The target is UPF0311 protein D6760_02620, a bacterial protein shown here as a single chain that may be one domain of the whole. Its name marks it as a member of a protein family without an assigned function.

Target sequence: MSVLRVPEGPPHLVPLFEMSVDLAAPEIIGPVPEGVRMNLYVTGGWFRGERISGKVLPVGGDWLTLRADGVGQLDVRATVETDDGALVYTWYSGLLYLGEEQRRALERGEMPGGPFRLVTAPMYRTADSRYAWLNQVMAVGRGWSDGSTVEYRVFAVDPAGD

The site is mostly nonpolar. A24, A25 and P26 lead into a strand with E27 and I28. Next comes a proline-rich stretch, P31, V32 and P33, followed by E34, G35 and V36. A68 and L106 add more nonpolar surface, and the loop G109, E110 and M111 forms another edge.

The binder is a 66-residue minibinder of three helices.

Starting binder sequence: MRKINEQERAVGKRILKRNGIKTKEDIRKYIREQIDLYRKYFGDNGLPVMLAVASYIAAMIMAALS

A model of the two together, with the target as the first chain:
């Protein structure tokens, strides 16, 4: 039997940027076959990192599904603009998790308060040569939300370093 | 549940308009219909999730009526 040659341990993560996204109140579509559907539209925000910084444009949103098991399934598309005028398209899936206290509120039929914790896998595309390196980045995000603002810390997954 | 803000009141207003909701009785009927639709898909599985959402919807509609 062959031994795996992929290195042991977790992949290396390199900080990309931190981000804050403002959301409108949800547009609630309601019960559908996969759960409760609601849309959370982006109204603005900012992002800041060593190689790229700027603002979140007031377009796009999260086509969120609240599943029967209490997990939120994210489906996000958004656009950011760098301080020097480049446009970057981003899209991602993710999961929203509830802590113990929040699960208890939900079990009582009450909308839990925040903070809501999120894990995401964002992708990026830009035609601007200054930021085209983003077209080759696989990323993960660690998120926090109170329902009207979502904060992320975003990391590139190191594609093998050596 | 936290207080309903201006944006949430606007969501409530759109729900009122789209569904012809004018009275508290209309709200109760609308909420019942939403819960019934959830049960059509899921029975009682995850019903507390839907009850939480329904409570939030009701709060937004109530804020918009006032």
């Amino acid at each position: 039997m062959s031994v795996l040659r992929v290195p042991e341990g977790p992949p290396h993560l390199v900080p990309l940027f931190e981000m804050s996204v403002d959301l409108a109140a949800p547009e609630i579509i309601g019960p559908v076959p996969e759960g409760v559907r609601m849309n959370l539209y982006v109204t603005g925000g900012w992002f800041r990192g060593e190689r790229i910084s700027g603002k979140v444009l007031p377009v796009g949103g999260d086509w969120l599904t609240l599943r029967a098991d209490g997990v939120g399934q994210l489906d996000v598309r958004a656009t950011v603009e760098t301080d020097d005028g480049a446009l970057v398209y981003t899209w991602y899936s993710g999961l929203l998790y509830l802590g113990e206290e929040q699960r208890r509120a939900l079990e009582r039929g009450e909308m839990p308060g925040g903070p809501f914790r999120l894990v995401t896998a964002p992708m990026y595309r830009t035609a601007d040569s200054r930021y085209a390196w983003l077209n080759q980045v696989m990323a993960v995000g660690r998120g926090w939300s109170d329902g009207s603002t979502v904060e992320y810390r975003v990391f590139a997954v190191d594609p093998a370093g050596d | 549940m936290r207080k309903i803000n201006e944006q949430e009141r606007a969501v409530g207003k759109r729900i009122l308009k789209r569904n012809g909701i004018k009275t508290k009785e209309d709200i109760r009927k609308y909420i019942r219909e939403q819960i019934d639709l959830y049960r059509k898909y899921f029975g009682d599985n995850g019903l507390p999730v839907m009850l939480a959402v329904a409570s939030y919807i009701a709060a937004m509609i109530m804020a918009a009526l006032s």

In the starting model, the binder's first helix reached A25 and E27, with R14 and R18 both forming salt bridges to that acid. Its second helix laid L37, Y38, Y41 and F42 along the stretch from P31 to V36. Its third helix, from P48 to I57, crossed the middle of the site and met the G109 loop. Everything below, structures and outcomes alike, was computed by a prediction model; no binding was measured in a laboratory.

Each variant was built on the current lead, the best design up to that point.

## Variant 1: V53L

This swap put leucine in place of V53, in the binder's third helix. The variant underperformed the starting design in silico, so the starting design stayed as the current lead. V53 had packed against the target's V36. With L53 the model gave no pose firm enough to read contacts from. Both side chains are nonpolar, so the likelier problem is leucine's extra size.

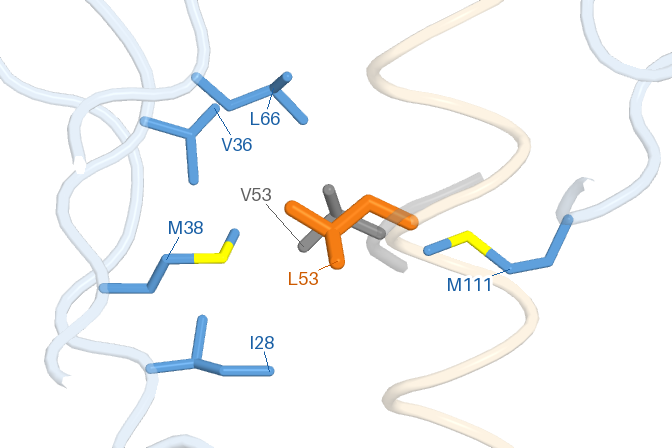
Close-up of V53L, with the old side chain in gray, the new one in orange and the target's I28, V36, M38, L66 and M111 in blue. The close-ups each come from a single predicted structure, whose polar contacts are dashed; some don't hold up in repeat predictions, and the text doesn't count them.

## Variant 2: L51A

Here L51, also in the third helix, became alanine. The variant outperformed the lead in silico and replaced it. L51 had rested on the target's G109, and the much smaller A51 still did. Elsewhere, the binder's F42 gained packing against P33. A leucine's bulk was perhaps more than this spot beside a glycine needed.

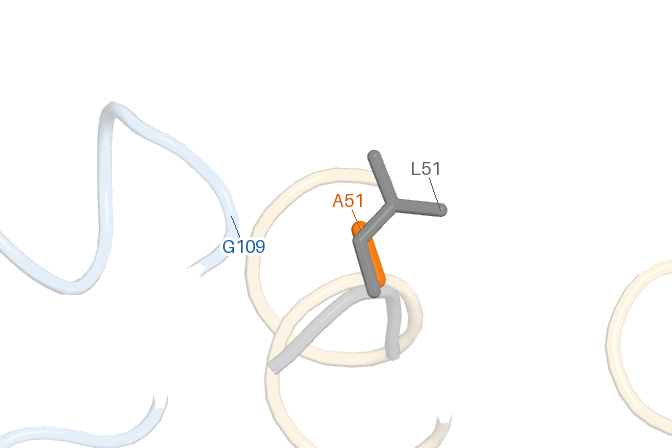
Close-up of L51A beside the target's G109.

## Variant 3: G46T/I57Y

Two swaps came together: G46, in the loop before the third helix, became threonine, and I57, in that helix, became tyrosine. The pair far underperformed the current lead in silico, and the lead was kept. G46 had made only slight contact with the target's A68, while I57 had packed on I28. Neither new side chain could be placed with confidence. Tyrosine is larger and more polar than isoleucine, which may not suit I28, but the two swaps were not separated.

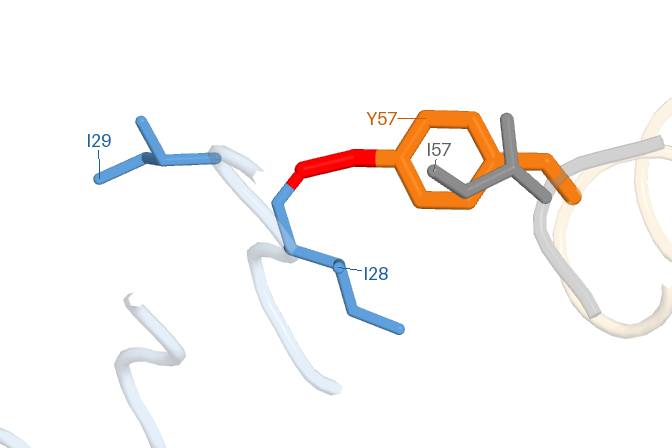
Close-up of I57Y near the target's I28 and I29.

## Variant 4: M50F

This swap exchanged M50, in the third helix, for phenylalanine. In silico the variant underperformed the lead, which did not change. M50 had packed on the target's P31; F50 kept that contact and added V36. The neighbors fared less well: P48 lost E107, V49 traded A68 for L66, and the backbone hydrogen bond between A52 and G109 disappeared. V53 did gain I28, and F42 gained A68. The bulkier ring may have cost more around it than it earned.

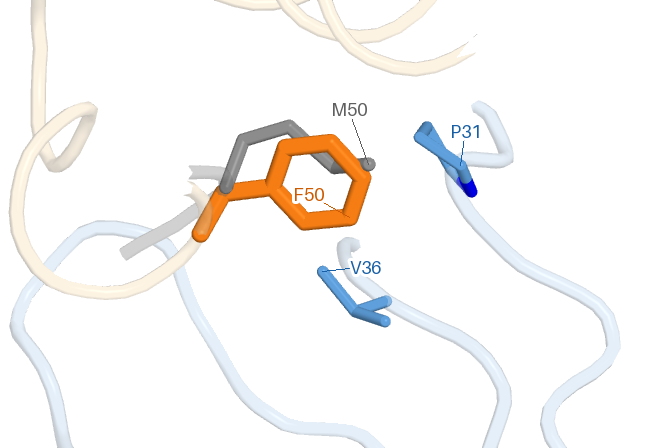
Close-up of M50F with the target's P31 and V36.

## Variant 5: Q7S

Q7, in the binder's first helix, was changed to serine. Predicted performance was about level with the lead, which therefore stayed in place. The side chain of Q7 had hydrogen-bonded to the backbone of the target's A25, and the shorter S7 did the same. Further off, F42 lost P33 and V49 shifted from A68 to L66. Both side chains are polar, which probably explains why the exchange was tolerated.

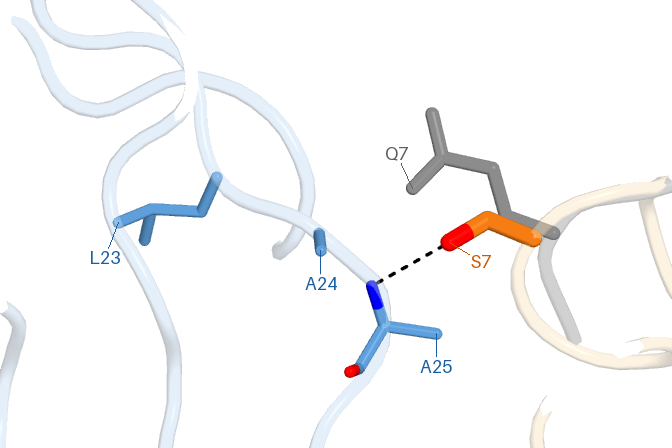
Close-up of Q7S with the target's L23, A24 and A25.

## Variant 6: Q7L/M50D

This variant joined a leucine at position 7 with an aspartate at position 50. It far underperformed the lead in silico and was not carried forward. In the lead, Q7 bonded to the backbone of A25 and M50 packed on P31. No trustworthy pose emerged for the pair. Leucine's side chain cannot make a hydrogen bond, and aspartate brings a charge to a nonpolar contact; either could have done the harm, and the result does not say which.

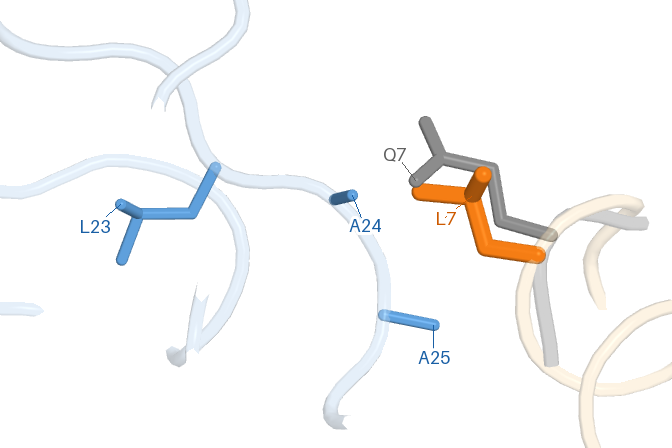
Close-up of Q7L, the variant laid onto the earlier design's pose, with the target's L23, A24 and A25.

## Variant 7: A52N

A52, in the middle of the third helix, became asparagine. The variant far underperformed in silico, leaving the lead as it was. A52 had packed on the target's G109, E110 and M111, while its backbone hydrogen-bonded with that of G109. The model offered no dependable view of N52. Asparagine is larger and more polar than alanine, and there may be little room for it so close to the loop.

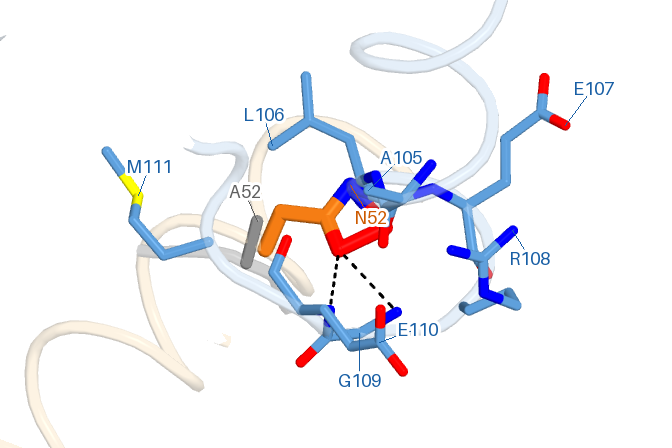
Close-up of A52N with the target's A105, L106, E107, R108, G109, E110 and M111.

## Variant 8: Q34M/A52E

Q34, in the second helix, became methionine, and A52 became glutamate. Together they far underperformed the lead in silico, and the lead held. Q34 had only grazed I29, G30 and P31, whereas A52 sat tightly against the G109 loop. The new contacts could not be resolved. Glutamate is bulky and would bring negative charge near the target's E110, a plausible source of trouble, though Q34M was never tried alone.

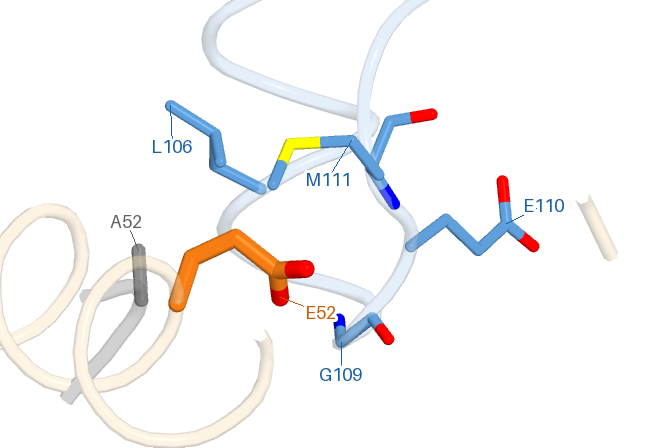
Close-up of A52E with the target's L106, G109, E110 and M111.

## Variant 9: Y38I

This swap replaced Y38, in the second helix, with isoleucine. In silico, the variant fell far short of the lead, which was retained. Y38 had packed on the target's P31 and V36. I38 is nonpolar too, yet the model no longer gave a reliable pose. The aromatic ring, a good partner for proline, may be what this position needs.

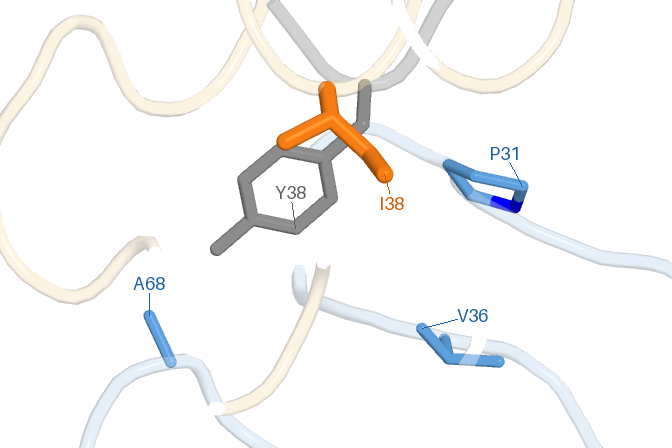
Close-up of Y38I with the target's P31, V36 and A68.

## Variant 10: V53Q

Position 53 was changed again, this time from valine to glutamine. The variant far underperformed the lead in silico and was set aside. V53 packed on V36, and no confident placement was found for Q53. Glutamine is both longer than valine and polar, a poor match for a nonpolar neighbor.

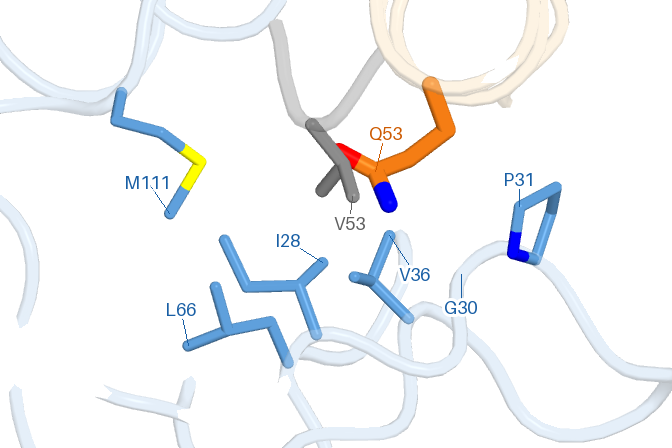
Close-up of V53Q with the target's I28, G30, P31, V36, L66 and M111.

## Variant 11: E8Y/A52I

E8, in the first helix, became tyrosine, while A52 became isoleucine. The pair far underperformed in silico, so the lead remained. E8 had packed on the target's A25, and A52 on G109, E110 and M111. Neither replacement had a pose that could be relied on. Isoleucine is nonpolar like alanine, so its size is the more likely difficulty at position 52, but any share due to E8Y is unknown.

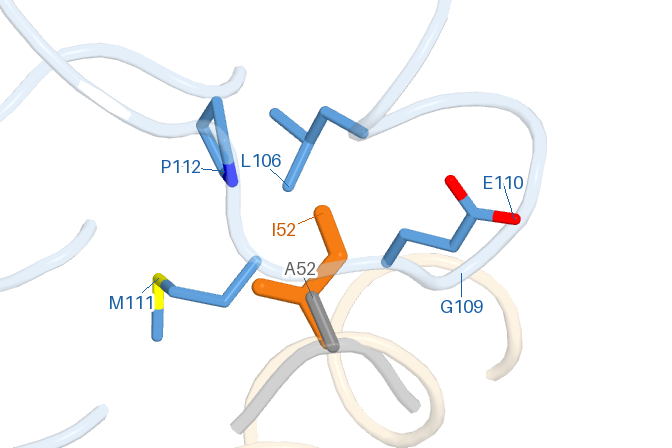
Close-up of A52I, the variant laid onto the earlier design's pose, with the target's L106, G109, E110, M111 and P112.

## Variant 12: L37V/A52V

Two valines were brought in, one for L37 in the second helix and one for A52 in the third. This variant also far underperformed the lead in silico, and nothing was carried forward. L37 had packed on the target's P31, and A52 on the G109 loop. The prediction was too uncertain to show what replaced those contacts. Valine is only modestly larger than alanine, so position 52 may be very tight, though the shorter side chain at position 37 could also have contributed.

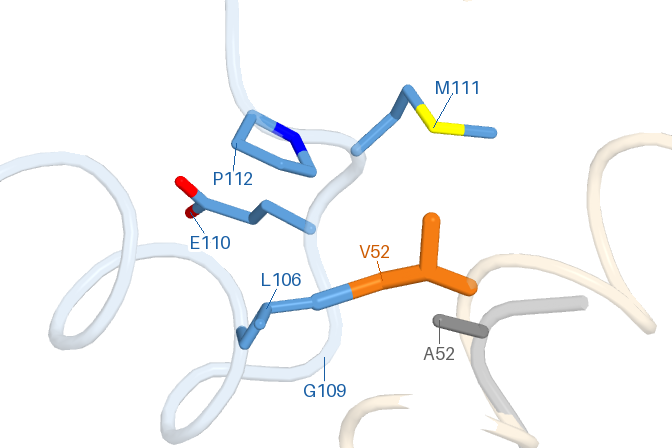
Close-up of A52V with the target's L106, G109, E110, M111 and P112.

## Variant 13: Y41Q/P48I

Y41, in the second helix, became glutamine, and P48, at the start of the third, became isoleucine. In silico the variant was far behind the lead, which stayed put. Y41 had covered P31, V32 and P33, and P48 had packed on E107. No settled pose was available for either new residue. Losing an aromatic ring over two prolines is a likely cost, but the pair leaves the blame undivided.

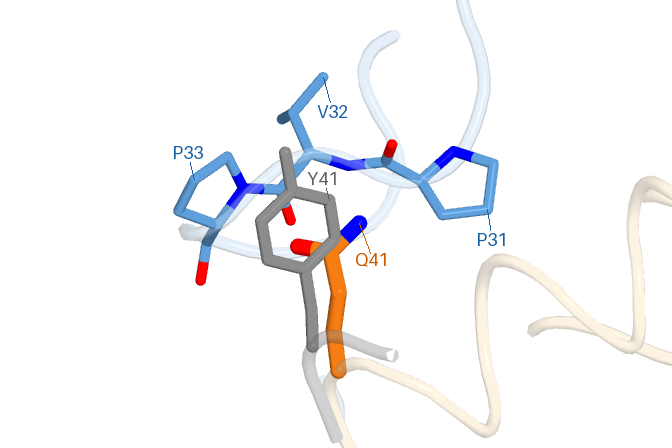
Close-up of Y41Q with the target's P31, V32 and P33.

## Variant 14: F42H

F42, in the second helix, was swapped for histidine. The variant far outperformed the lead in silico and took its place. F42 had packed on the target's P33, E34 and G35. H42 kept P33, gave up the packing on E34 and G35, and gained a side-chain hydrogen bond to the backbone of V32. Histidine is aromatic like phenylalanine but can also hydrogen-bond, which may be why it suited this spot better.

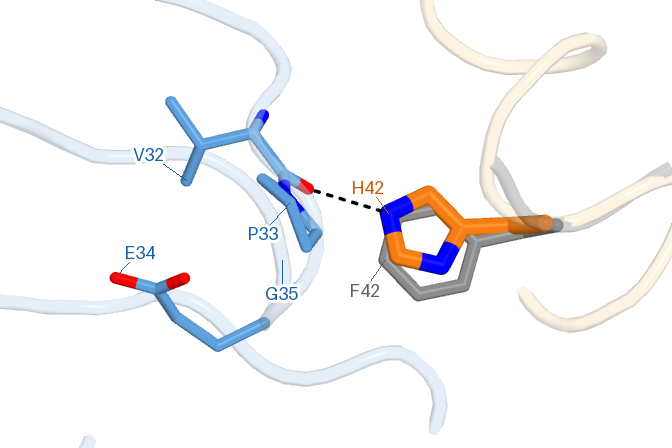
Close-up of F42H with the target's V32, P33, E34 and G35.

## Variant 15: P48E/A52M

Now P48 became glutamate and A52 methionine, both in the third helix. The variant underperformed the new lead in silico and was not adopted. P48 had been only loosely in touch with the target, and A52 had packed on E110 and M111. E48 packed on L106, and M52 reached L106, M111 and P112, but V49 lost A68 and L106 while gaining L66, and Y56 lost M111. E8 also gained A25. Methionine's bulk may have disturbed its neighbors, although P48E could share the responsibility.

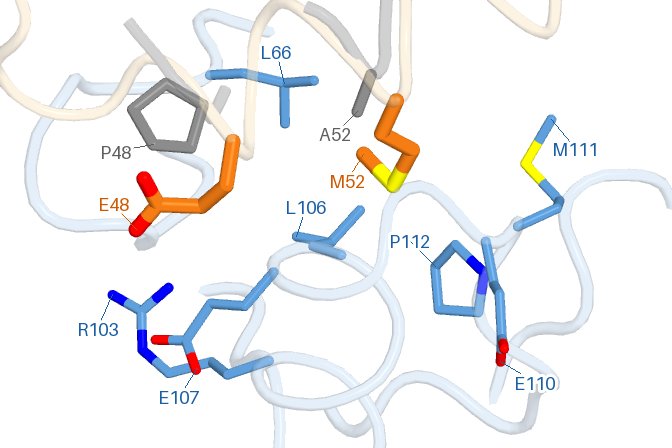
Close-up of A52M and P48E with the target's L66, R103, L106, E107, E110, M111 and P112.

## Variant 16: P48S

P48 alone was changed, to serine. In silico the variant matched the lead closely, and the lead was kept. P48 had lain near L106, E107 and G109 without firm packing; S48 packed on E107. A small polar residue seems acceptable here, perhaps because the position contributes little.

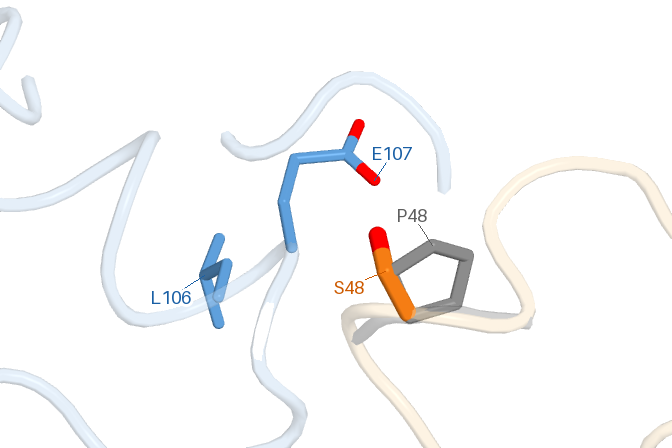
Close-up of P48S with the target's L106 and E107.

## Variant 17: R14L

R14, in the first helix, became leucine. This variant underperformed the lead in silico and was dropped. R14 had formed a salt bridge with the target's E27, while L14 made no lasting contact with the target. Leucine has no charge to offer an acid, and the neighboring R18, which also pairs with E27, evidently did not make up the loss.

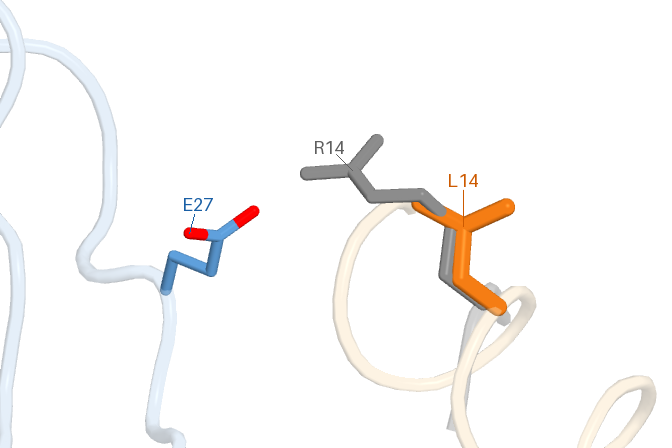
Close-up of R14L with the target's E27.

## Variant 18: Q7S/I57M

Serine returned at position 7, now paired with methionine in place of I57 in the third helix. The variant outperformed the lead in silico and became the new one. S7 kept the side-chain hydrogen bond to the backbone of A25 but lost Q7's packing on A24. M57 still packed on I28. Around them, E8 gained A25 and V53 gained I28, while Y56 lost I28. Methionine's flexible, nonpolar side chain plausibly suits I28. Q7S had been neutral alone in an earlier lead, but I57M was not tested by itself, so the gain belongs to the pair.

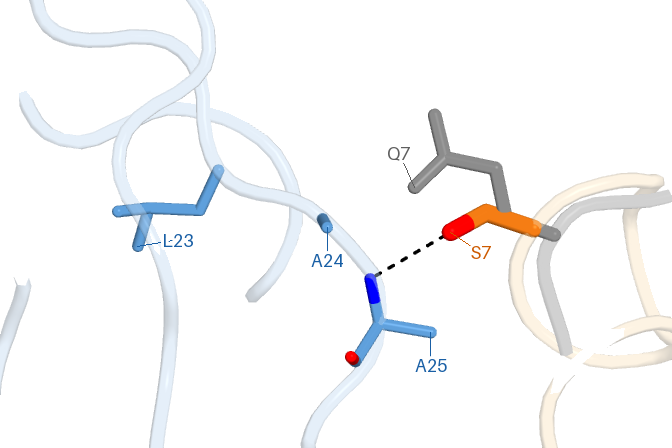
Close-up of Q7S with the target's L23, A24 and A25.

## The final design

The best design overall was this last lead, which carries Q7S, F42H, L51A and I57M. It far outperformed the starting design in silico, with a confidently predicted interface.

Final binder sequence: MRKINESERAVGKRILKRNGIKTKEDIRKYIREQIDLYRKYHGDNGLPVMAAVASYMAAMIMAALS

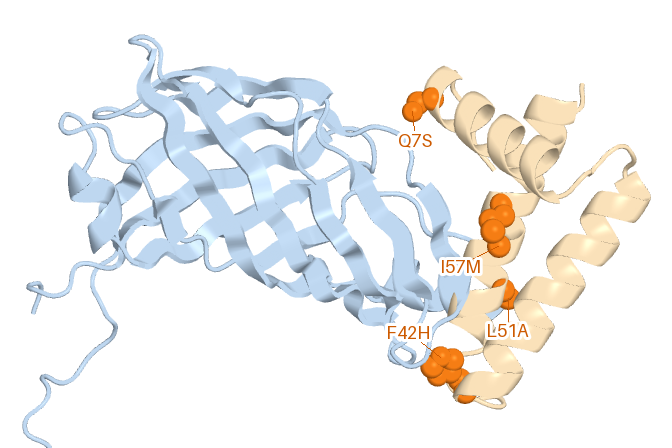
The whole final complex, with the target in pale blue, the binder in pale orange and the side chains that differ from the start shown as orange spheres.

## What this target wants from a binder

The predictions favor a binder that covers the nonpolar site closely and adds polar groups only where they find a partner. On the first helix, position 14 calls for a positive charge to meet E27. R18 makes the same pairing but was never varied. Position 7 accepts glutamine or serine, either of which can hydrogen-bond to the backbone of A25; leucine there appeared only in a poor pair.

On the second helix, Y38 should stay aromatic against P31 and V36, as isoleucine fared far worse. Y41 probably should too, over P31, V32 and P33, although its one replacement came with a second swap. Position 42 favors histidine, which combines packing on P33 with a hydrogen bond to the backbone of V32. It gave the largest predicted gain of any single swap.

On the third helix, small size matters most near the G109 loop. Alanine outperformed leucine at position 51. At position 52, all five replacements for alanine did worse; only asparagine was tested alone, but every one was larger. Position 53 favors valine over the larger leucine and, more strongly, over polar glutamine. Position 50 favors methionine over phenylalanine, and aspartate looks risky. Position 57 should be nonpolar to meet I28, with methionine promising but not proven on its own. Position 48 is more forgiving, since serine did as well as proline.

The main things to avoid are extra bulk against the G109 loop, polar or charged groups facing nonpolar surface without a partner, and the loss of the arginine that pairs with E27. More contacts are not a goal in themselves: M50F and P48E/A52M each gained some and still underperformed in silico.